The starting design was a nanobody that lay across a non-specific serine/threonine protein kinase from Halomonas, gripping it through CDR1 and CDR3 with support from CDR2 and the framework. All structures and outcomes here were computed, and real binding may differ.

Target sequence: MNQTKLCQDTRARSSLPKKEALRRHHLAQTLRMPLKKKPSALNADTYALNWQQEMIVIKDCRYRPKLAHPLIRWLLRRECKAYQRLYGTELVPEWLGWLDKDAFMLRYVPSIPISKLDTRQLIQANLKLQKSVEILHERRLFHMDLRSGGNILVAPGGRVYLVDLASMVKLKPWAVPFAWCFRRWDEYGLQKWRRRVISLLAAQK

Starting design: QVQLQESGGGLVQAGGSLRLSCAASGSISDPYFLTWYRQAPGKQREWVATMDSEGRTAYASSVEGRFTLSRDNAKNTVYLQMNSLKPEDTAVYYCNLLQGYHAYWGQGTQVTVSS

In silico complex, binder last:
């Protein structure tokens, strides 16, 4: 659901108090849980919080080192575009809009650790991950960081979400001949994940 | 990995008190959120209260002032002290641990508040 649709849905329930939009000054009053313990120097801070009964993930560059801040902000905006391009596809967490010029918001997707999935869920998640990556590649999008298992979320109900789009590359149509190396990089990440799934399936026998 | 076990639920008269416990076992690493949710019959699950790994707390407006979170680090247990209970507090209470993107849930404990 896009940000405009979410806002309109809130207003459509006008007989109840309207939800207050999250703003920067509210962050000091909220508990925030970092989702990555040691963000890389060029990545935004990523943290989760509860706002009015909803869990939200924030990608935030406001407090990153000043010297590199213009580059980090540019990278953040590039990452935001990746989520926007994939809005509605259910391949990535839903983009909820900008908090301000230095931060954007995503819906939090609670993930089930793959070690707790049963056989059917493991097989389903593996198939959905493969299909999700194929859809990305058909759109000339390459995640580039699938080797990190933490970037693949398995939600209740068996849906698979890809997160951390900071490394994502979009190739222009004229650059498609170079796509093979980008595809191979993502495929290496898929192979790593598949080996983990196979190991877990074997342990369940 | 992480397993959560709730306890302390039961039947209590309006105005009474209960203390729920959420004992966590397995590998727990900072940072995390430990959260209580509740779900009344026929209603959506509602956030009640959260404690972070530093011991800071936040409460839903419907329970603020009546419910208090506390933690025993030696036992890896978070407690929800529920005072001045109302019939509206009747629900199954769930303990939830968020650690990165991973969510762990307990099986829930029933709290029933009679008038």
């Amino acid at each position: 659901m896009n940000q405009t649709k979410l806002c309109q849905d809130t207003r459509a329930r006008s007989s109840l108090p309207k939800k207050e939009a999250l703003r920067r000054h509210h962050l000091a009053q909220t508990l925030r849980m970092p989702l990555k313990k040691k963000p890389s120097a060029l990545n935004a801070d990523t943290y989760a919080l509860n706002w009015q009964q909803e869990m939200i993930v924030i990608k935030d560059c406001r407090y990153r080192p000043k010297l590199a801040h213009p580059l980090i902000r540019w990278l953040l905006r590039r990452e935001c575009k990746a989520y926007q391009r994939l809005y509605g596809t259910e391949l990535v967490p839903e983009w909820l809009g900008w908090l301000d010029k230095d931060a954007f918001m995503l819906r939090y997707v609670p993930s089930i650790p793959i070690s707790k999935l049963d056989t059917r869920q493991l097989i389903q998640a593996n198939l959905k991950l493969q299909k999700s990556v194929e859809i990305l590649h058909e759109r000339r999008l390459f995640h580039m960081d699938l080797r990190s298992g933490g970037n693949i979320l398995v939600a209740p109900g068996g849906r698979v979400y890809l997160v951390d789009l900071a490394s994502m590359v979009k190739l222009k149509p004229w650059a498609v001949p170079f796509a093979w190396c980008f595809r191979r990089w993502d495929e290496y990440g898929l192979q790593k994940w598949r080996r983990r799934v196979i190991s877990l399936l074997a342990a369940q026998k | 990995q992480v397993q959560l076990q709730e306890s302390g639920g039961g039947l209590v008269q309006a105005g009474g008190s209960l203390r729920l416990s959420c004992a966590a076992s397995g590998s727990i690493s900072d940072p995390y959120f430990l959260t209580w949710y509740r779900q009344a019959p026929g209603k959506q699950r509602e956030w009640v209260a959260t404690m972070d790994s530093e011991g800071r707390t936040a409460y839903a407006s419907s329970v603020e002032g009546r419910f208090t979170l506390s933690r025993d680090n030696a036992k890896n247990t978070v407690y929800l002290q529920m005072n001045s209970l109302k019939p509206e507090d009747t629900a199954v209470y769930y303990c939830n641990l968020l650690q990165g993107y991973h969510a762990y849930w307990g099986q829930g404990t029933q709290v029933t508040v009679s008038s």

Residues are numbered sequentially along each chain, without an antibody numbering scheme. In CDR1, binder P31 and F33 covered the target loop from L31 to P34, with F33 also reaching target M55. CDR3 ran along target Y108 to K116, and binder Y101 and A103 formed backbone hydrogen bonds with target S111. Each candidate was compared with the reference, the best design up to that point.

## Candidate 1: D52G

With D52G in CDR2, predicted binding was essentially unchanged. Aspartate and glycine both only grazed target L31, suggesting that the carboxylate contributed little here. The starting design remained the reference.

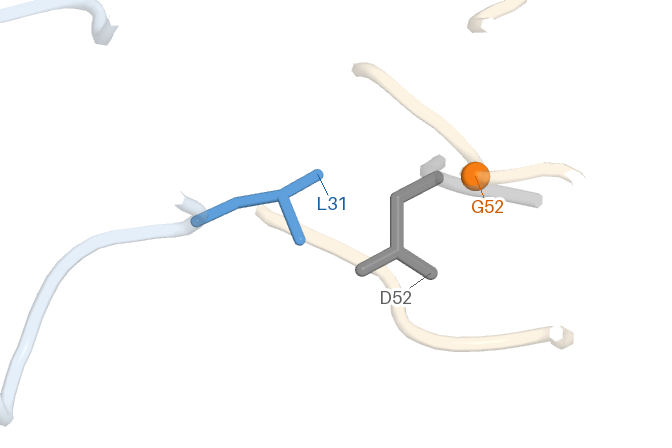
D52G beside target L31, with the old side chain in gray, the new in orange and target residues in blue. Only one of the repeated predictions is pictured each time, with dashes for its possible hydrogen bonds; the description keeps to bonds found in a majority of the models.

## Candidate 2: P31M and T57M

P31M in CDR1 and T57M in CDR2 together ranked lower and were dropped. Binder M31 kept the proline's contact with target P34 but exchanged M33 for K37, while binder residue 57 remained at the fringe. A new salt bridge between binder D30 and target K37 was evidently not enough to compensate.

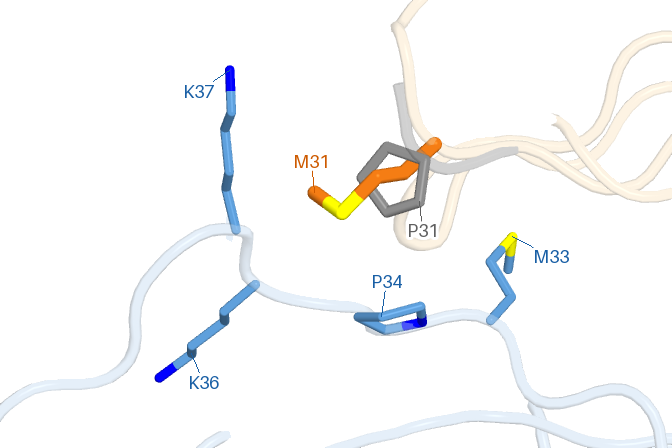
P31M with target M33, P34, K36 and K37.

## Candidate 3: R56Q and Y101P

Pairing R56Q in CDR2 with Y101P in CDR3 sharply reduced predicted binding. No reliable pose emerged. Binder R56 had been peripheral, whereas Y101 had packed against target L35, L153 and V163. Proline lacks both the aromatic ring and a backbone NH for hydrogen bonding, making it the likelier cause. Neither change was kept.

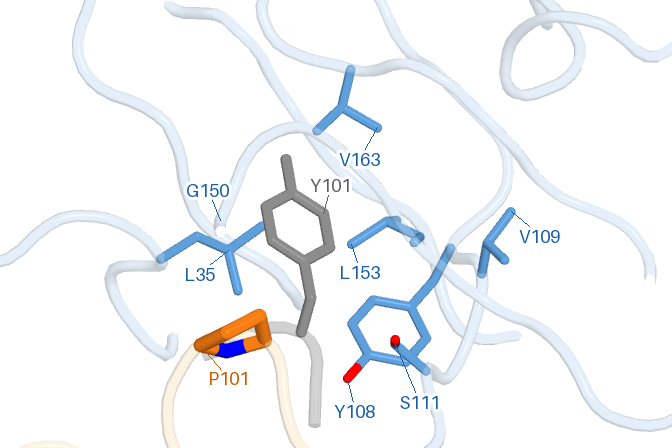
Y101P laid onto the earlier pose, near target L35, S111, L153 and V163.

## Candidate 4: T57R and A103L

The candidate with T57R and, in CDR3, A103L underperformed badly in silico and was discarded. It could not be placed with confidence. Binder A103 had rested against target P110 while its backbone paired with S111, an arrangement that may leave little room for leucine. The added arginine could also have contributed.

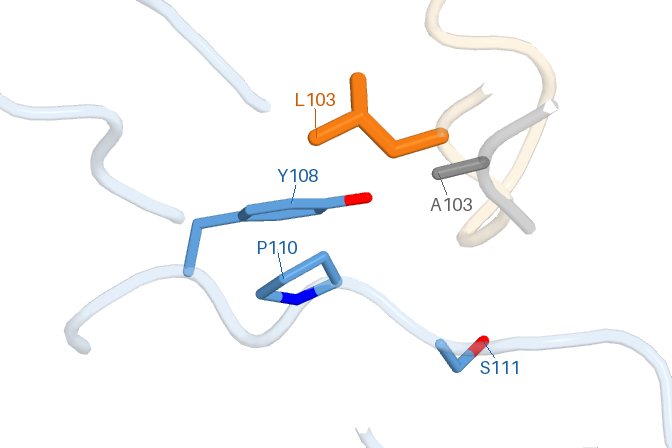
A103L with target Y108, P110 and S111.

## Candidate 5: F33L and H102F

F33L in CDR1 with H102F in CDR3 was predicted to diminish binding. Binder F33 had spanned target L31, R32, M33 and M55, but leucine reached only M33. Binder F102 added target S111 and I112 to the histidine's contact with P113. The loss of the broad CDR1 ring may have outweighed that gain, and the reference stood.

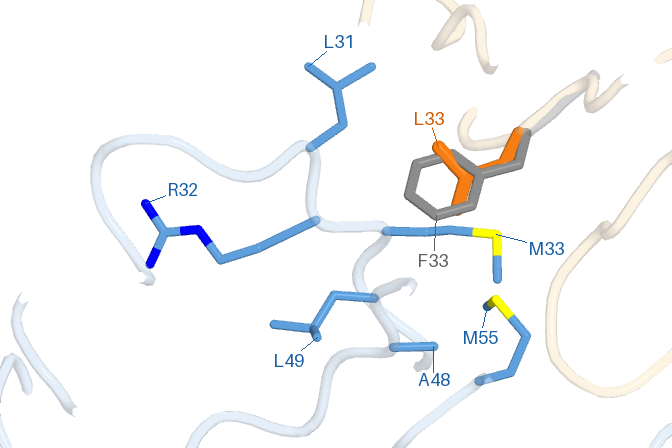
F33L with target L31, R32, M33 and M55.

## Candidate 6: T50M

T50M in CDR2 improved predicted binding. Methionine packed against target L31 as threonine had, while binder F33 gained a contact with target L49 and binder Y101 packed against target Y108. A longer nonpolar side chain plausibly suited the leucine and helped neighbouring residues settle. This became the reference.

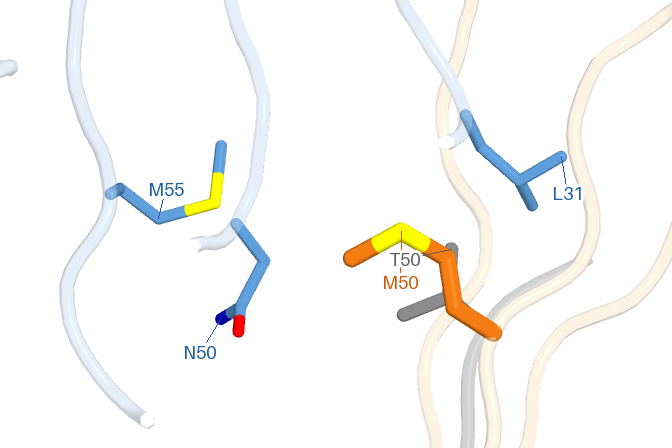
T50M with target L31, N50 and M55.

## Candidate 7: P31I

P31I in CDR1 ranked far lower and was set aside. Isoleucine touched the same target residues as proline, M33 and P34. Elsewhere, binder A58 lost target L31 and binder R56 gained it, among other small rearrangements. The contacts did not account for so large a drop.

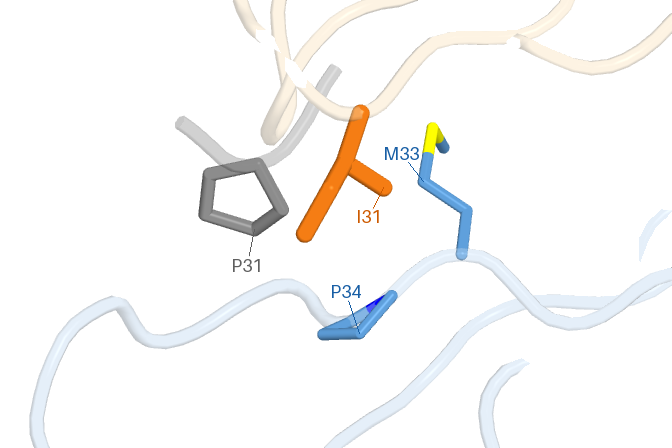
P31I with target M33 and P34.

## Candidate 8: Y32Q and H102Q

Y32Q in CDR1 and H102Q in CDR3 greatly reduced predicted binding, leaving no dependable pose. Binder Y32 had only brushed target M33, while H102 had lain against target P113. A polar amide may be a poor partner for that proline ring, though losing the tyrosine could also have unsettled CDR1. Both changes were dropped.

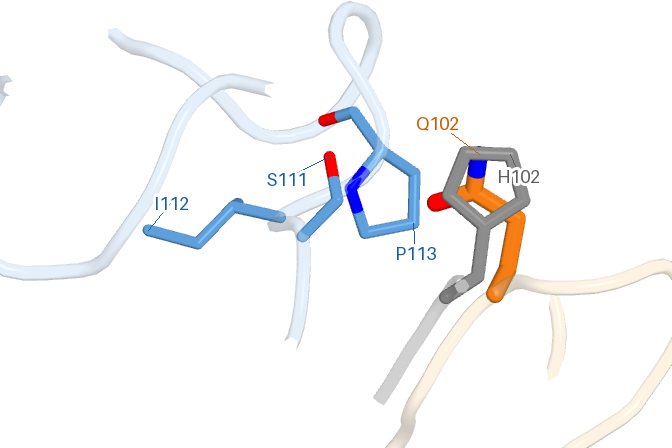
H102Q laid onto the earlier pose, near target S111, I112 and P113.

## Candidate 9: G100Y and Y101I

The adjacent CDR3 changes G100Y and Y101I ranked much lower and were not retained. The modelled pose was unreliable. Binder G100 had hydrogen-bonded through its backbone to target Y108, and Y101 had packed against target L35, Y108, L153 and V163. Bulk at the glycine might have distorted the loop, or isoleucine might have been too short to replace the ring.

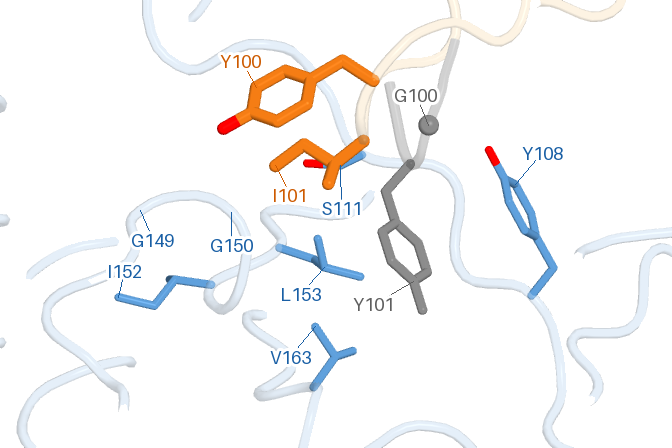
G100Y and Y101I laid onto the earlier pose, near target Y108, S111, L153 and V163.

## Candidate 10: E54D and A103S

E54D in CDR2 with A103S in CDR3 underperformed by a wide margin in silico. Neither acid at binder position 54 made a lasting contact. Binder S103 preserved the backbone bond to target S111 but lost the packing on P110, hinting that a small residue here also had to be nonpolar. The reference stayed in place.

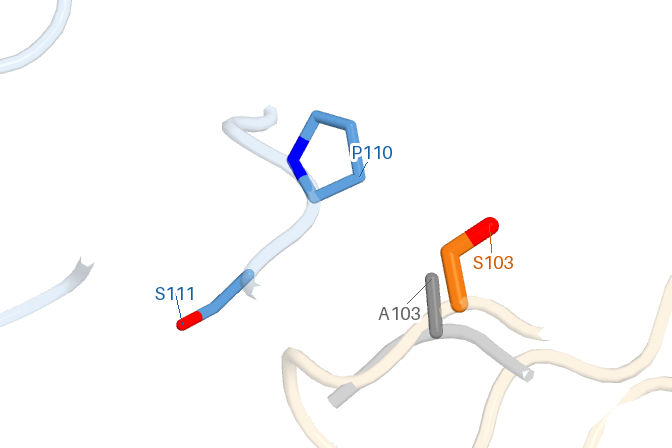
A103S with target P110 and S111.

## Candidate 11: P31V and F33D

Predicted binding fell steeply with P31V and F33D, both in CDR1. No trustworthy pose remained, and the pair was rejected. Binder F33 had covered a largely hydrophobic patch including target L31, M33, L49 and M55, where a carboxylate would probably be costly to bury. The valine's share of the loss was unknown.

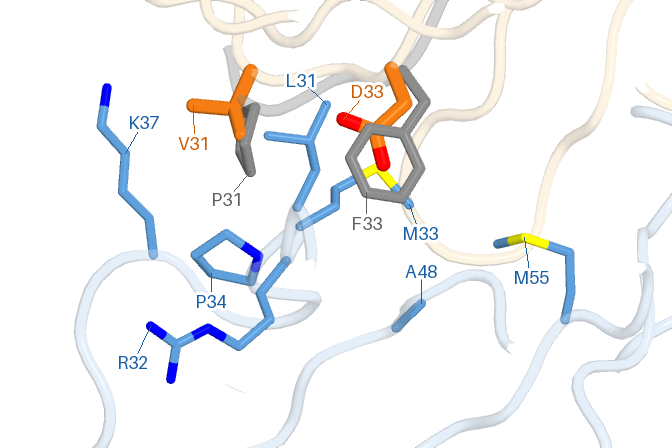
F33D and P31V laid onto the earlier pose, near target L31, M33, P34 and M55.

## Candidate 12: P31I and H102L

P31I combined with H102L outperformed the reference in silico and replaced it. Binder I31 touched target P34 and K37, where proline had touched M33 and P34, and binder L102 took over the histidine's contact with target P113. Since P31I alone had fared much worse, H102L made the difference in this background. Leucine may have matched the nonpolar proline ring better, although the contacts showed no obvious gain.

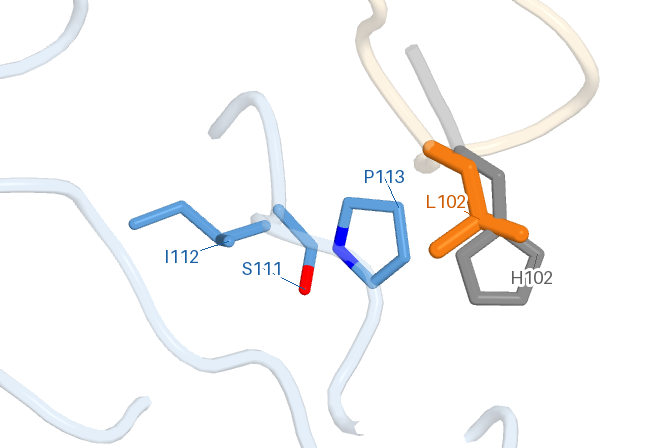
H102L with target S111, I112 and P113.

## Candidate 13: F33V and L102Y

F33V with L102Y was predicted to diminish binding severely, and the binder had no well-defined placement. Valine was probably too small to span target L31, R32, M33 and M55 as binder F33 had. Tyrosine also put a larger, more polar group where leucine had met target P113. Neither change was carried forward.

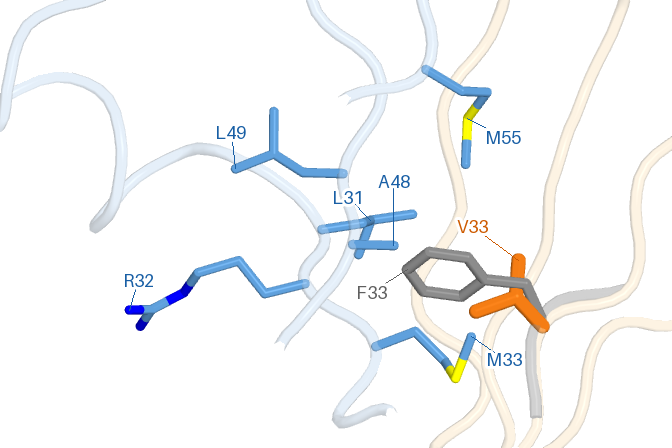
F33V with target L31, R32, M33 and M55.

## Candidate 14: F33H and L98I

F33H together with L98I in CDR3 ranked far below the reference and was discarded. Binder H33 hydrogen-bonded to the backbone of target M33 and packed against that residue, but lost L31, R32 and M55. Binder I98 lost leucine's contact with target M33 and scarcely reached Y108, to which binder G100 no longer bonded. One new hydrogen bond apparently could not offset these losses.

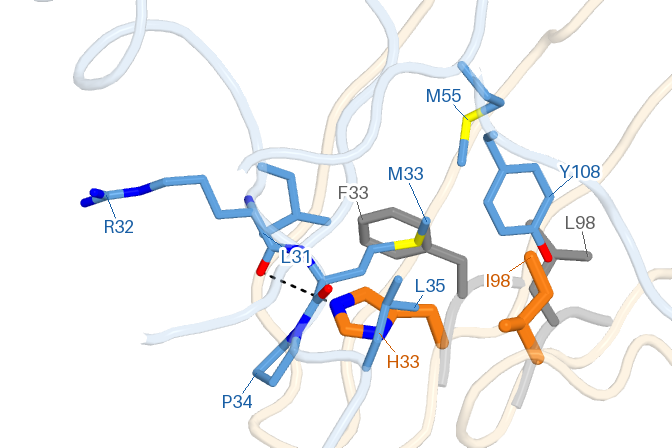
F33H and L98I with target L31, M33, M55 and Y108.

## Candidate 15: R56F and A103V

With R56F and A103V, predicted binding was strongly reduced and no credible pose was found. Binder R56 had only skimmed target L31, while A103 had fitted against target P110. Branched valine may have crowded the backbone pairing with target S111, though the phenylalanine could not be excluded as a cause. The reference held.

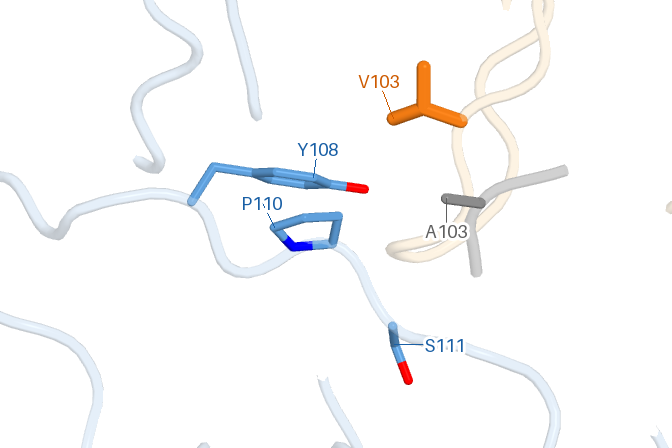
A103V with target Y108, P110 and S111.

## Candidate 16: E54A and R56I

E54A and R56I, both in CDR2, were predicted to boost binding, and the candidate became the reference. Binder A54 lightly touched target L31, where glutamate had made no stable contact, and binder residue 56 moved from the edge of target L31 to that of Q29. The pose shifted: binder I31 gained target L31 and M33, binder F33 exchanged target R32 for L49, and framework W47 lost its hydrogen bond to target Q53. Removing two charged side chains may have let CDR1 sit better on the hydrophobic patch, but neither change could be credited alone.

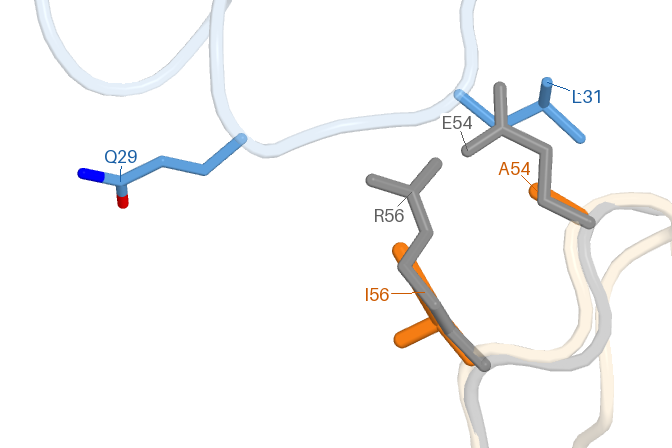
R56I and E54A near target Q29 and L31, with the old binder laid onto the new pose.

## Candidate 17: I56L and Y104D

I56L with Y104D in CDR3 underperformed heavily in silico and yielded no convincing pose. Binder I56 had been marginal, whereas Y104 had packed against target P113 and K116. Aspartate could in principle pair with the lysine, but losing the ring probably mattered more. Both changes were dropped.

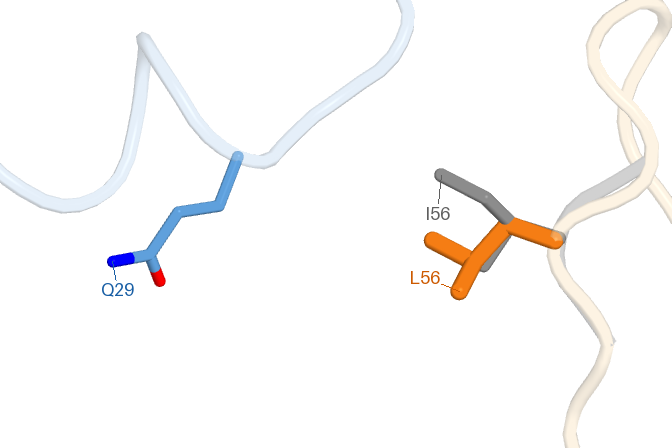
I56L laid onto the earlier pose, near target Q29.

## The final design and what the target wants

Candidate 16 was the best overall, carrying P31I, T50M, E54A, R56I and H102L. It ranked far higher than the starting design, with a confidently predicted interface.

Final design: QVQLQESGGGLVQAGGSLRLSCAASGSISDIYFLTWYRQAPGKQREWVAMMDSAGITAYASSVEGRFTLSRDNAKNTVYLQMNSLKPEDTAVYYCNLLQGYLAYWGQGTQVTVSS

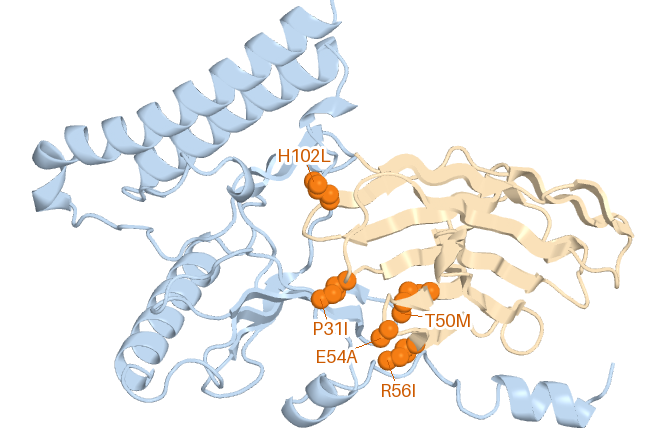
The final complex, with the target in pale blue, the binder in pale orange and side chains that differ from the start as orange spheres.

The predictions favored nonpolar packing on two target surfaces. The first, around target L31, M33, L49 and M55, suited a broad hydrophobic ring at binder position 33, supported by M50 and L98. Binder I31 was accepted only in company with L102. Nearby, the uncharged pair A54 and I56 was preferred at the rim.

On the second surface, the predictions favored keeping CDR3 bonded to target Y108 and S111. That meant glycine at binder position 100, tyrosine at 101 against target L35, L153 and V163, and alanine at 103 against target P110. Binder L102 and Y104 covered target P113.

The changes to avoid were smaller or polar residues at binder position 33, anything larger or more polar at 103, and loss of the tyrosine at 101 or 104. Each was tested only alongside another change, so these cautions remain inferences, best supported at positions 33 and 103, where several different replacements all ranked lower.